# Shaping a nanobody against a bacterial SnoaL-like protein

The target is a bacterial SnoaL-like domain-containing protein: MALTEQKFKTWLSAYGRAWEARDGTAFAKLFADNALYYWTPFAEPKKGPAEIAAAFLAASNGQREIDFGARVLYVQAQLGAAHWSCAFTRARTGRRVHLDGVLVVQFDDGGKALSLREWWHTDER

The starting binder is a nanobody: QVQLQESGGGLVQPGGSLRLSCAASGTSFDYNPVGWYRQAPGKERELVASIEFDGYLDYAESVEGRFTISRDNVKNTLYLQMNSLKPEDTAMYYCRDDETNSWGQGTQVTVSS

Folding the sequences together gives this model.
């Protein structure tokens, strides 16, 4: 089952909704059982839906008013790339944080992410 | 089998300084949200300082300006430099890795004249 731009947009929307809701269960469902999630190029990847959800929940615990957006850059075969942004309020300080980055996903035949790599920058005012 | 081991606690006079260390094994502190917590007798465990996923350093209001959290990724060790210590800082201090939900056993800090 080849990836289409619309299928990738659907996956990105689910990714954004899970983040906006801080829903670890929904987030985990996006990934294949053997998925590798590279938060940064520097760290070892998170391996499998359980680790991925744990990392997601730990990172998002202090986030409120989360606003995710993405734009598809490229789709070929089972690979999709997107420019994404996320803004949130840091609960302890009330300051607004903006993330801006690129992600690349390799999908399995069932539409689950096998590999997710991210590059992003932060700006906090 | 994540293991966190705190050290560096002790008895100190008001105005003194201590440096706490937390050595980790079975996990990497790299980019994990990590922090120091403390619990005084009869009180709930409270956040003292943390390093968030994006590198942001968060401090409890009661310690801001006096305590400094830092991390050495080569040594896989988390630190808490505590200056200008007050009797109110007396507590058991715990290291935590938020991603693995792992805690150390604690190190006692006692500030008394």
């Amino acid at each position: 089952m080849a990836l289409t731009e619309q299928k990738f947009k659907t996956w990105l929307s689910a990714y954004g909704r899970a983040w906006e809701a801080r829903d670890g269960t929904a987030f985990a469902k996006l990934f294949a059982d053997n998925a590798l999630y590279y938060w940064t190029p520097f760290a070892e990847p998170k391996k499998g839906p359980a680790e991925i959800a744990a990392a997601f929940l730990a990172a998002s615990n202090g986030q409120r008013e989360i606003d995710f957006g993405a734009r598809v850059l490229y789709v070929q075969a089972q690979l999709g790339a997107a420019h994404w942004s996320c803004a949130f309020t840091r609960a302890r300080t009330g300051r607004r944080v903006h993330l801006d980055g690129v992600l690349v996903v390799q999908f399995d035949d069932g539409g689950k992410a096998l590999s997710l790599r991210e590059w992003w920058h932060t700006d906090e005012r | 089998q994540v293991q966190l081991q705190e050290s560096g606690g002790g008895l100190v006079q008001p105005g003194g300084s201590l440096r706490l260390s937390c050595a980790a094994s079975g996990t990497s502190f790299d980019y994990n949200p990590v922090g120091w917590y403390r619990q005084a007798p009869g009180k709930e465990r409270e956040l003292v300082a943390s390093i968030e996923f994006d590198g942001y350093l968060d401090y409890a209001e009661s310690v801001e300006g006096r305590f400094t959290i830092s991390r050495d990724n080569v040594k896989n060790t988390l630190y808490l430099q505590m200056n200008s210590l007050k009797p109110e800082d007396t507590a058991m201090y715990y290291c935590r890795d938020d991603e693995t939900n792992s805690w150390g056993q604690g190190t006692q800090v006692t500030v008394s004249s």

The target site includes a hydrophobic patch formed by W39, A59, F88, L99 and W120. Around it lie the target's polar R90 to R95 stretch, acidic E124, a loop carrying T40, F42, A43 and K46, and a helix presenting A54, A55 and A58.

Below, target residues are always labelled as such. All others belong to the nanobody, numbered sequentially along its chain, with its binding loops called CDR1, CDR2 and CDR3. All structures and outcomes here are computed, and none has been measured. Each variant is compared with the working design, the best one so far.

## 1. F53->R + Y56->W

Problem: In CDR2, F53 rests on the hydrophobic patch and Y56 against target R90 and E124. What do arginine and tryptophan do here?

Solution: The variant scores far below the starting design and has no reliable predicted placement. Burying a charge in the patch is a plausible cause, though the bulkier W56 may contribute.

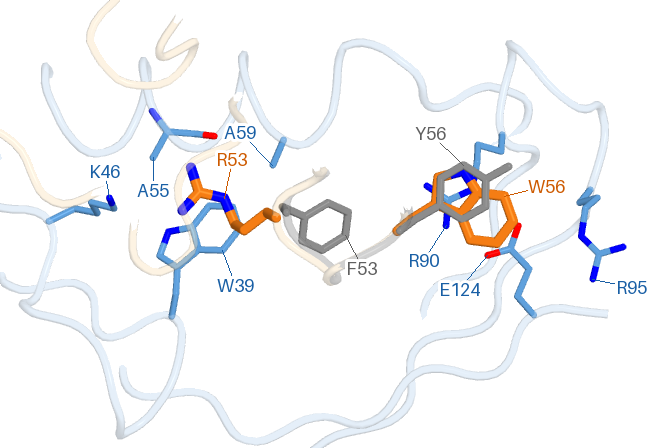
F53->R + Y56->W overlaid on the earlier pose near target W39, R90 and E124, with old side chains gray, new ones orange and target residues blue. Here and below, any dashes link polar atoms that lie close in one sampled model; the description keeps to bonds found in a majority of the models.

## 2. P33->K + D54->G

Problem: P33 in CDR1 touches target A58. D54 in CDR2 forms a salt bridge with target R90 and lies against target W120, near the like-charged target E124. How do lysine and glycine compare?

Solution: They score far below the working design, and the model cannot place the binder with confidence. Either the lost salt bridge or a long lysine crowding the helix could be responsible.

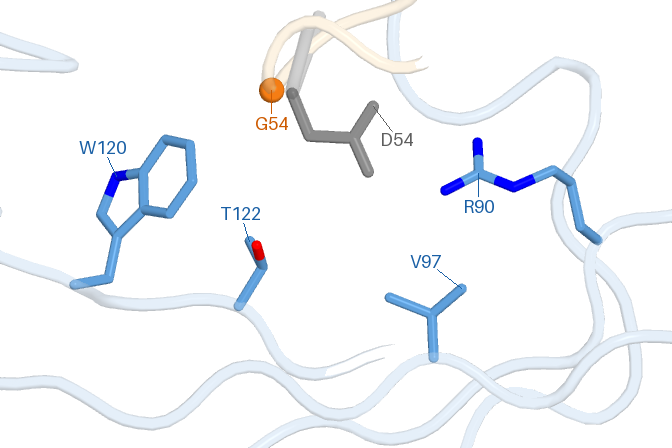
D54->G overlaid on the earlier pose, with target R90 and W120.

## 3. Y31->G + F53->G

Problem: Y31 in CDR1 lies across target T40, F42 and A43, while F53 covers the hydrophobic patch. What happens without either ring?

Solution: The result is far below the working design, with no dependable pose. Glycine has no side chain, so the pair probably gives up much of the buried nonpolar surface.

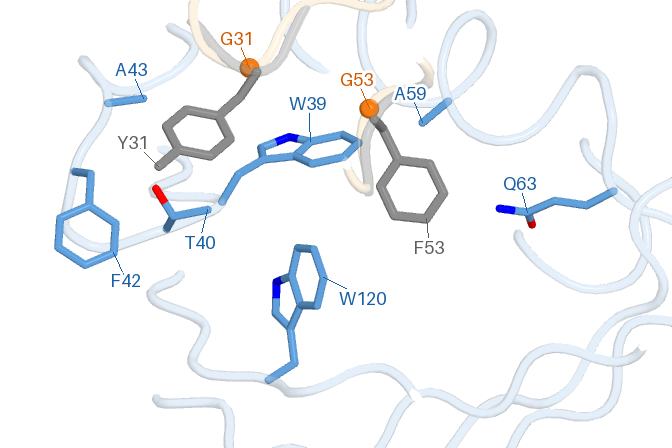
Y31->G + F53->G overlaid on the earlier pose, with target W39, F42 and W120.

## 4. D98->M + E99->W

Problem: In CDR3, D98 grazes target A58, and E99 contacts target K46, A54 and A55, forming a salt bridge with the lysine. How do two hydrophobic replacements fare?

Solution: This variant scores far below the working design, and its placement is uncertain. The alanine-rich helix may lack room for larger side chains, and tryptophan cannot supply the salt bridge.

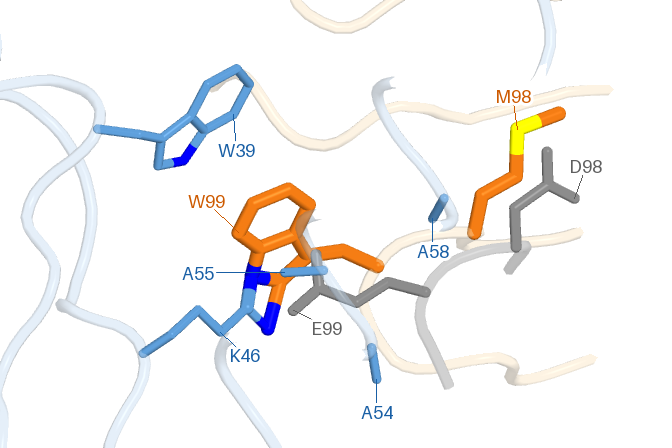
D98->M + E99->W, with target K46, A54, A55 and A58.

## 5. Y31->R + F53->Y

Problem: Y31 covers the target loop around F42, and F53 the hydrophobic patch. What follows from a charge at the first and a hydroxyl at the second?

Solution: The pair scores far below the working design and yields no trustworthy pose. The hydroxyl may be costly to bury, or arginine may be repelled by target K46.

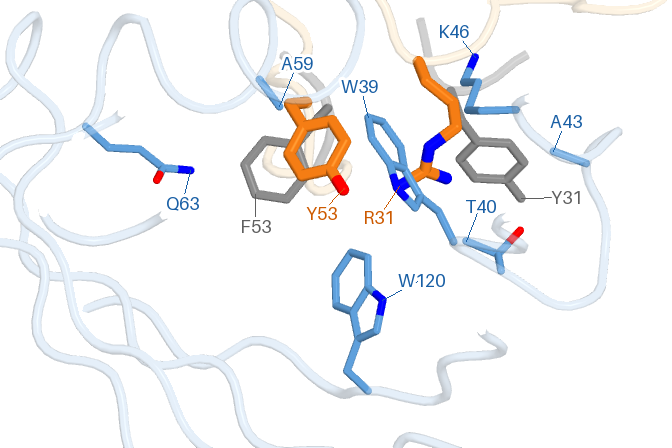
Y31->R + F53->Y, with target W39, K46 and W120.

## 6. P33->V + Y56->G

Problem: P33 meets target A58, and Y56 leans on target R90 and E124. What do valine and glycine change?

Solution: The variant scores above the working design, and both mutations carry forward. V33 still meets target A58, while G56 hardly reaches the tyrosine's former partners. D58 gains a hydrogen bond to the backbone of target T93, although target K46 loses its hydrogen bond with N32 and its packing with E99. Removing the ring may let CDR2 settle closer, but this pair cannot assign the credit.

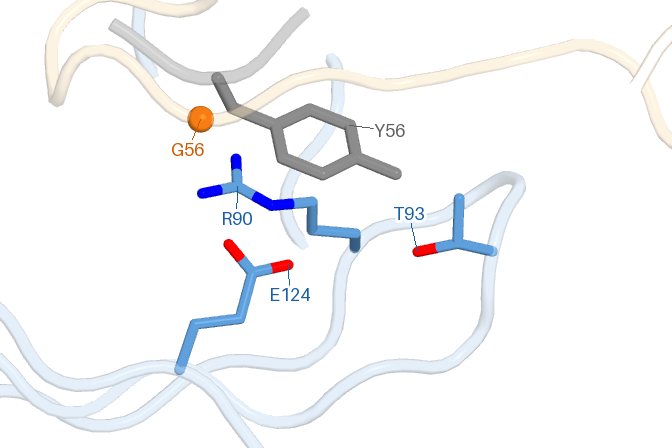
Y56->G, with target R90, T93 and E124.

## 7. N32->H + D98->E

Problem: N32 in CDR1 now only brushes target K46, and D98 rests against target A58. What is the effect of a somewhat larger side chain at each?

Solution: Together they score above the working design and become part of it. H32 still only brushes target K46, and E98 stays against target A58, so the contacts do not explain the gain.

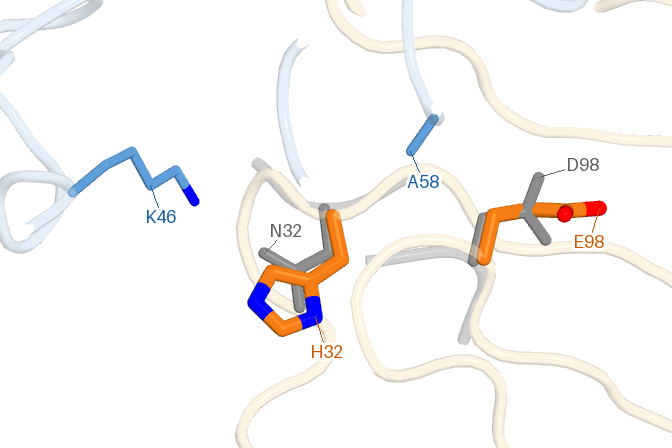
N32->H + D98->E, with target K46 and A58.

## 8. F53->L + G56->R

Problem: F53 occupies the hydrophobic patch, while G56 sits at the edge of target R90 and E124. How do leucine and arginine suit these places?

Solution: The variant lands far below the working design, without a reliable pose. Leucine may fill the patch less completely, and R56 would bring bulk and positive charge beside target R90.

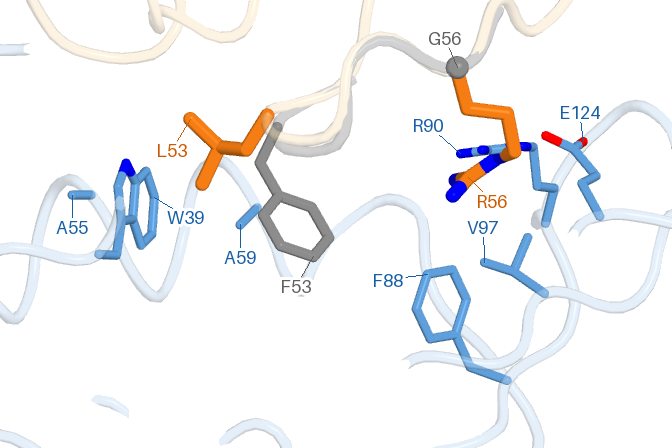
F53->L + G56->R overlaid on the earlier pose, with target W39, F88 and R90.

## 9. V33->P + D58->N

Problem: V33 touches target A58. D58 in CDR2 lies against target R90 and R92, hydrogen bonding to the target backbone at R92 and T93 and to that threonine's side chain. What comes of restoring proline and neutralizing the acid?

Solution: The variant scores about level with the working design, which stays as it is. P33 touches target A58, and N58 keeps only the packing against target R92. Y31 loses target F42, and F53 loses target F88. These contacts may be dispensable, or the mutations may offset each other.

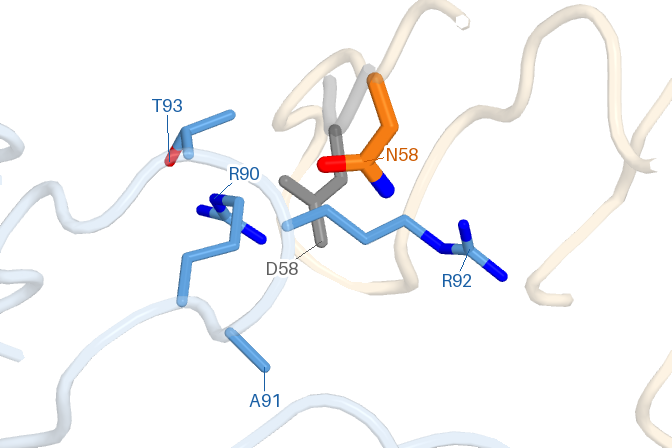
D58->N, with target R90, R92 and T93.

## 10. Y31->G

Problem: Y31 spans target T40, F42 and A43. What happens when this ring alone is removed?

Solution: Glycine scores below the working design. It makes only glancing contact with target W39 and K46, and D58 loses its packing with target R90 and its bond to the backbone of target T93. The ring probably helps steady the whole binder.

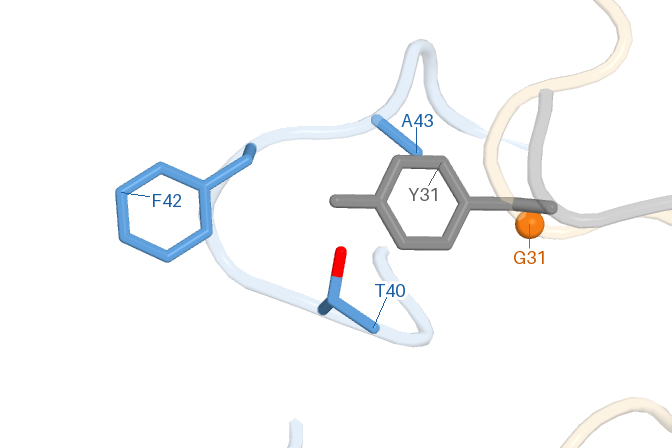
Y31->G, with target T40, F42 and A43.

## 11. Y31->M

Problem: Y31 offers a flat ring to target T40, F42 and A43. How does flexible methionine compare?

Solution: It scores below the working design. M31 reaches target W39, T40, A43 and W120 but misses target F42, and D58 loses the same contacts as in the previous variant. This loop seems to prefer a ring's shape to hydrophobicity alone.

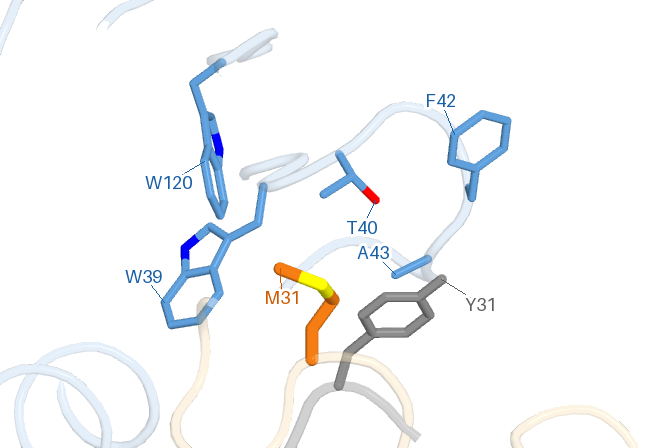
Y31->M, with target W39, T40, F42, A43 and W120.

## 12. E52->L

Problem: E52 in CDR2 lies against target R90. What does a nonpolar side chain do there?

Solution: The variant scores below the working design. L52 still touches target R90, but D58 no longer does, and its bond to the backbone of target T93 disappears. A negative charge likely suits the arginine's surroundings even without a direct salt bridge.

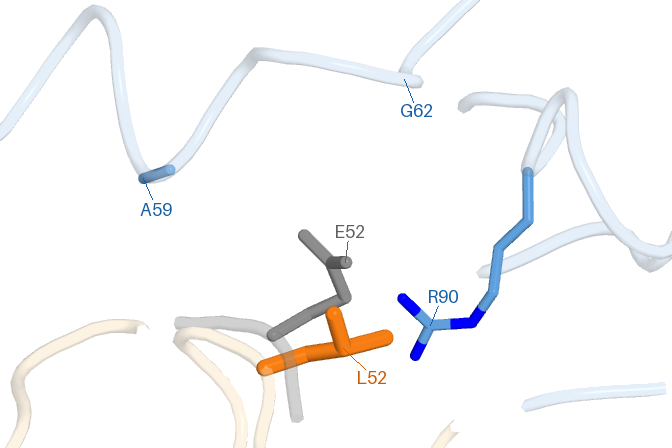
E52->L, with target A59, G62 and R90.

## 13. L57->T

Problem: L57 in CDR2 has only marginal contact with target R90, T93 and E124. How does a smaller, polar residue fare?

Solution: Threonine scores below the working design. Its backbone forms a hydrogen bond with target R95, and E64 gains a salt bridge to the same arginine. These additions do not explain the drop, a reminder that new contacts need not improve a design.

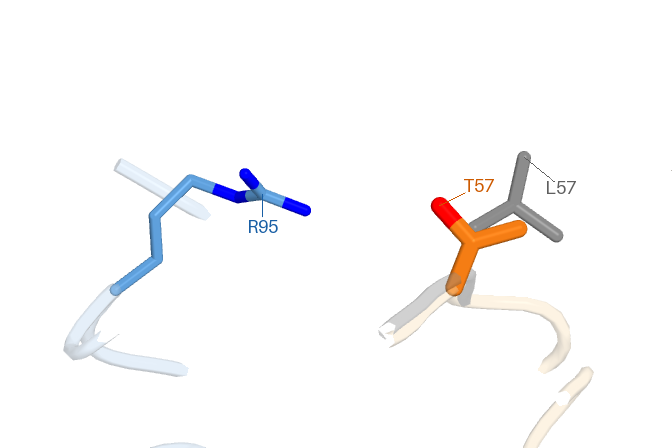
L57->T, with target R95.

## 14. Y59->W

Problem: Y59, at the end of CDR2, just skims target R92 and T93. What does a larger ring do?

Solution: Tryptophan scores above the working design and is kept. W59 settles against target T93, and the L57 backbone gains a hydrogen bond to target R90. The broader ring probably closes a gap at the rim and helps seat CDR2.

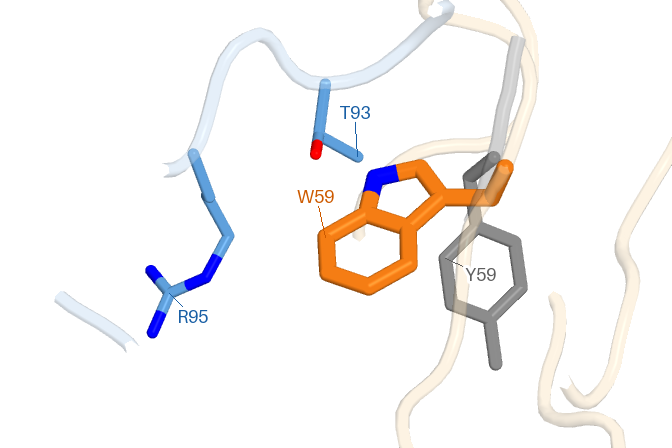
Y59->W, with target T93 and R95.

## 15. D54->N + L57->R

Problem: D54 and L57 both engage target R90, by a salt bridge and a backbone hydrogen bond respectively. What happens when this segment becomes more positive?

Solution: The variant scores far below the working design, and no convincing pose emerges. Removing an acid while adding an arginine probably works against this arginine-rich part of the target, though either mutation could dominate.

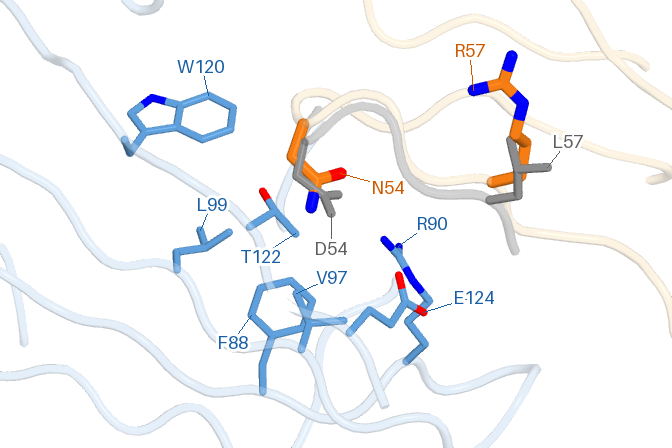
D54->N + L57->R, with target R90, W120 and E124.

## 16. Y31->F + D58->E

Problem: Y31 now touches target F42 and A43, while D58 engages target R90, R92 and T93. How do two conservative substitutions play out?

Solution: They score below the working design. F31 covers target T40, F42 and A43. E58 keeps the packing and backbone bonds but loses the bond to the side chain of target T93, and L57 loses its bond to target R90. The longer acid may disturb CDR2, although the missing hydroxyl could also matter.

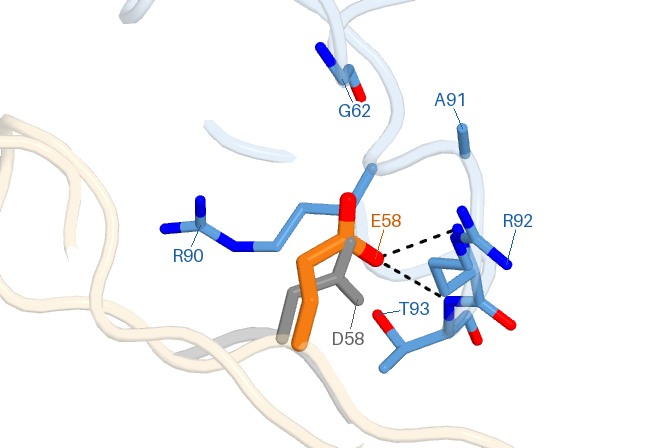
D58->E, with target R90, R92 and T93.

## 17. G56->Y

Problem: G56 scarcely contacts target R90 and E124. What happens when the original tyrosine returns?

Solution: The variant scores far below the working design. Y56 presses against both target residues, and D58 gains a salt bridge with target R92. However, target R90 loses its packing with E52 and D58 and its hydrogen bond with L57. This single change isolates the value of glycine, which seems to leave room for its neighbors to gather around the arginine.

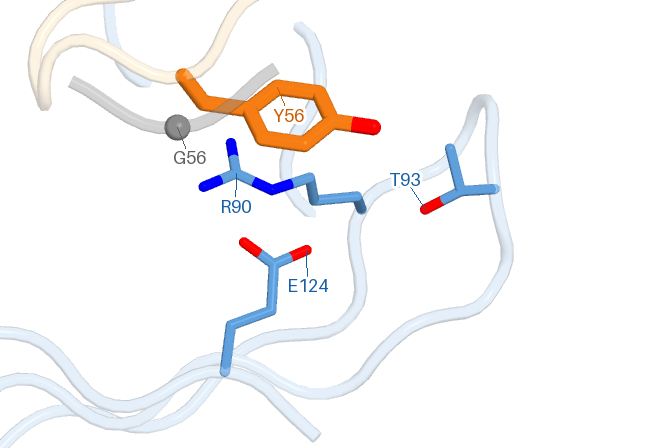
G56->Y, with target R90, T93 and E124.

## 18. D54->R

Problem: D54 pairs with target R90 and touches target W120, but also sits near acidic target E124. What does reversing its charge do?

Solution: Arginine scores far below the working design, leaving the placement unresolved. The lost salt bridge, added bulk and repulsion from target R90 probably outweigh any attraction to target E124.

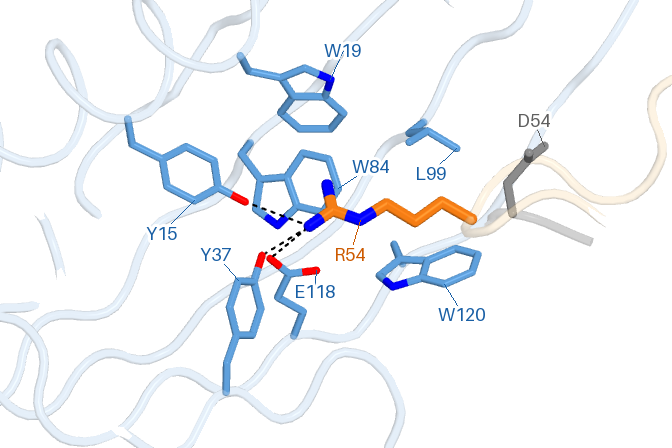
D54->R, with target W19, L99, E118 and W120.

## 19. F53->W + W59->S

Problem: F53 sits in the hydrophobic patch, and W59 rests on target T93. What comes of enlarging the first and shrinking the second?

Solution: The pair scores far below the working design. W53 stays in the patch, exchanging target F88 for target W19, while S59 only skims target R92 and T93. The hydrogen bonds from L57 to target R90 and from D58 to the side chain of target T93 disappear. An oversized central ring, lost support at the rim, or both could be responsible.

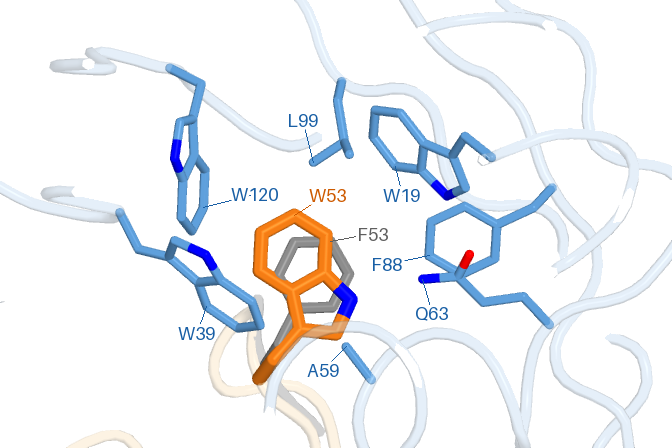
F53->W, with target W19, W39, F88 and W120.

## What this target wants from a binder

The best design carries N32->H + P33->V + Y56->G + Y59->W + D98->E. It scores far above the start, and its interface is predicted with confidence.

Its sequence is: QVQLQESGGGLVQPGGSLRLSCAASGTSFDYHVVGWYRQAPGKERELVASIEFDGGLDWAESVEGRFTISRDNVKNTLYLQMNSLKPEDTAMYYCRDEETNSWGQGTQVTVSS

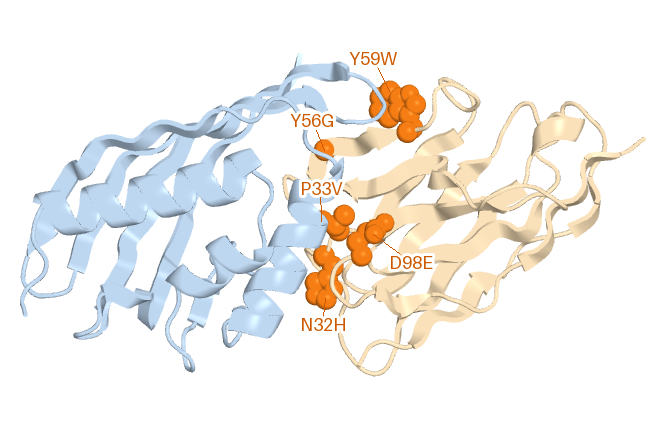
The whole final complex, with the target pale blue, the binder pale orange and side chains that differ from the start as orange spheres.

The predictions favor an interface built on CDR2. Phenylalanine at 53 covers the hydrophobic patch, and every variant replacing it scores far lower, though always with a second mutation present. Acids at 52 and 54 complement target R90, glycine at 56 appears to give that arginine room, and tryptophan at 59 rests on target T93. Leucine is preferred to threonine at 57. D58 bonds to the target loop at R92 and T93, although one variant with asparagine there holds level.

Around this core, the predictions favor tyrosine at 31 against target F42 and A43. V33 and E98 line the target helix, and E99 pairs with target K46, but their individual contributions, like that of H32, remain untested.

The changes to avoid, by these predictions, are bulk at 56, loss of the ring at 31, a more positive CDR2 near target R90, and large hydrophobic residues in place of both CDR3 acids.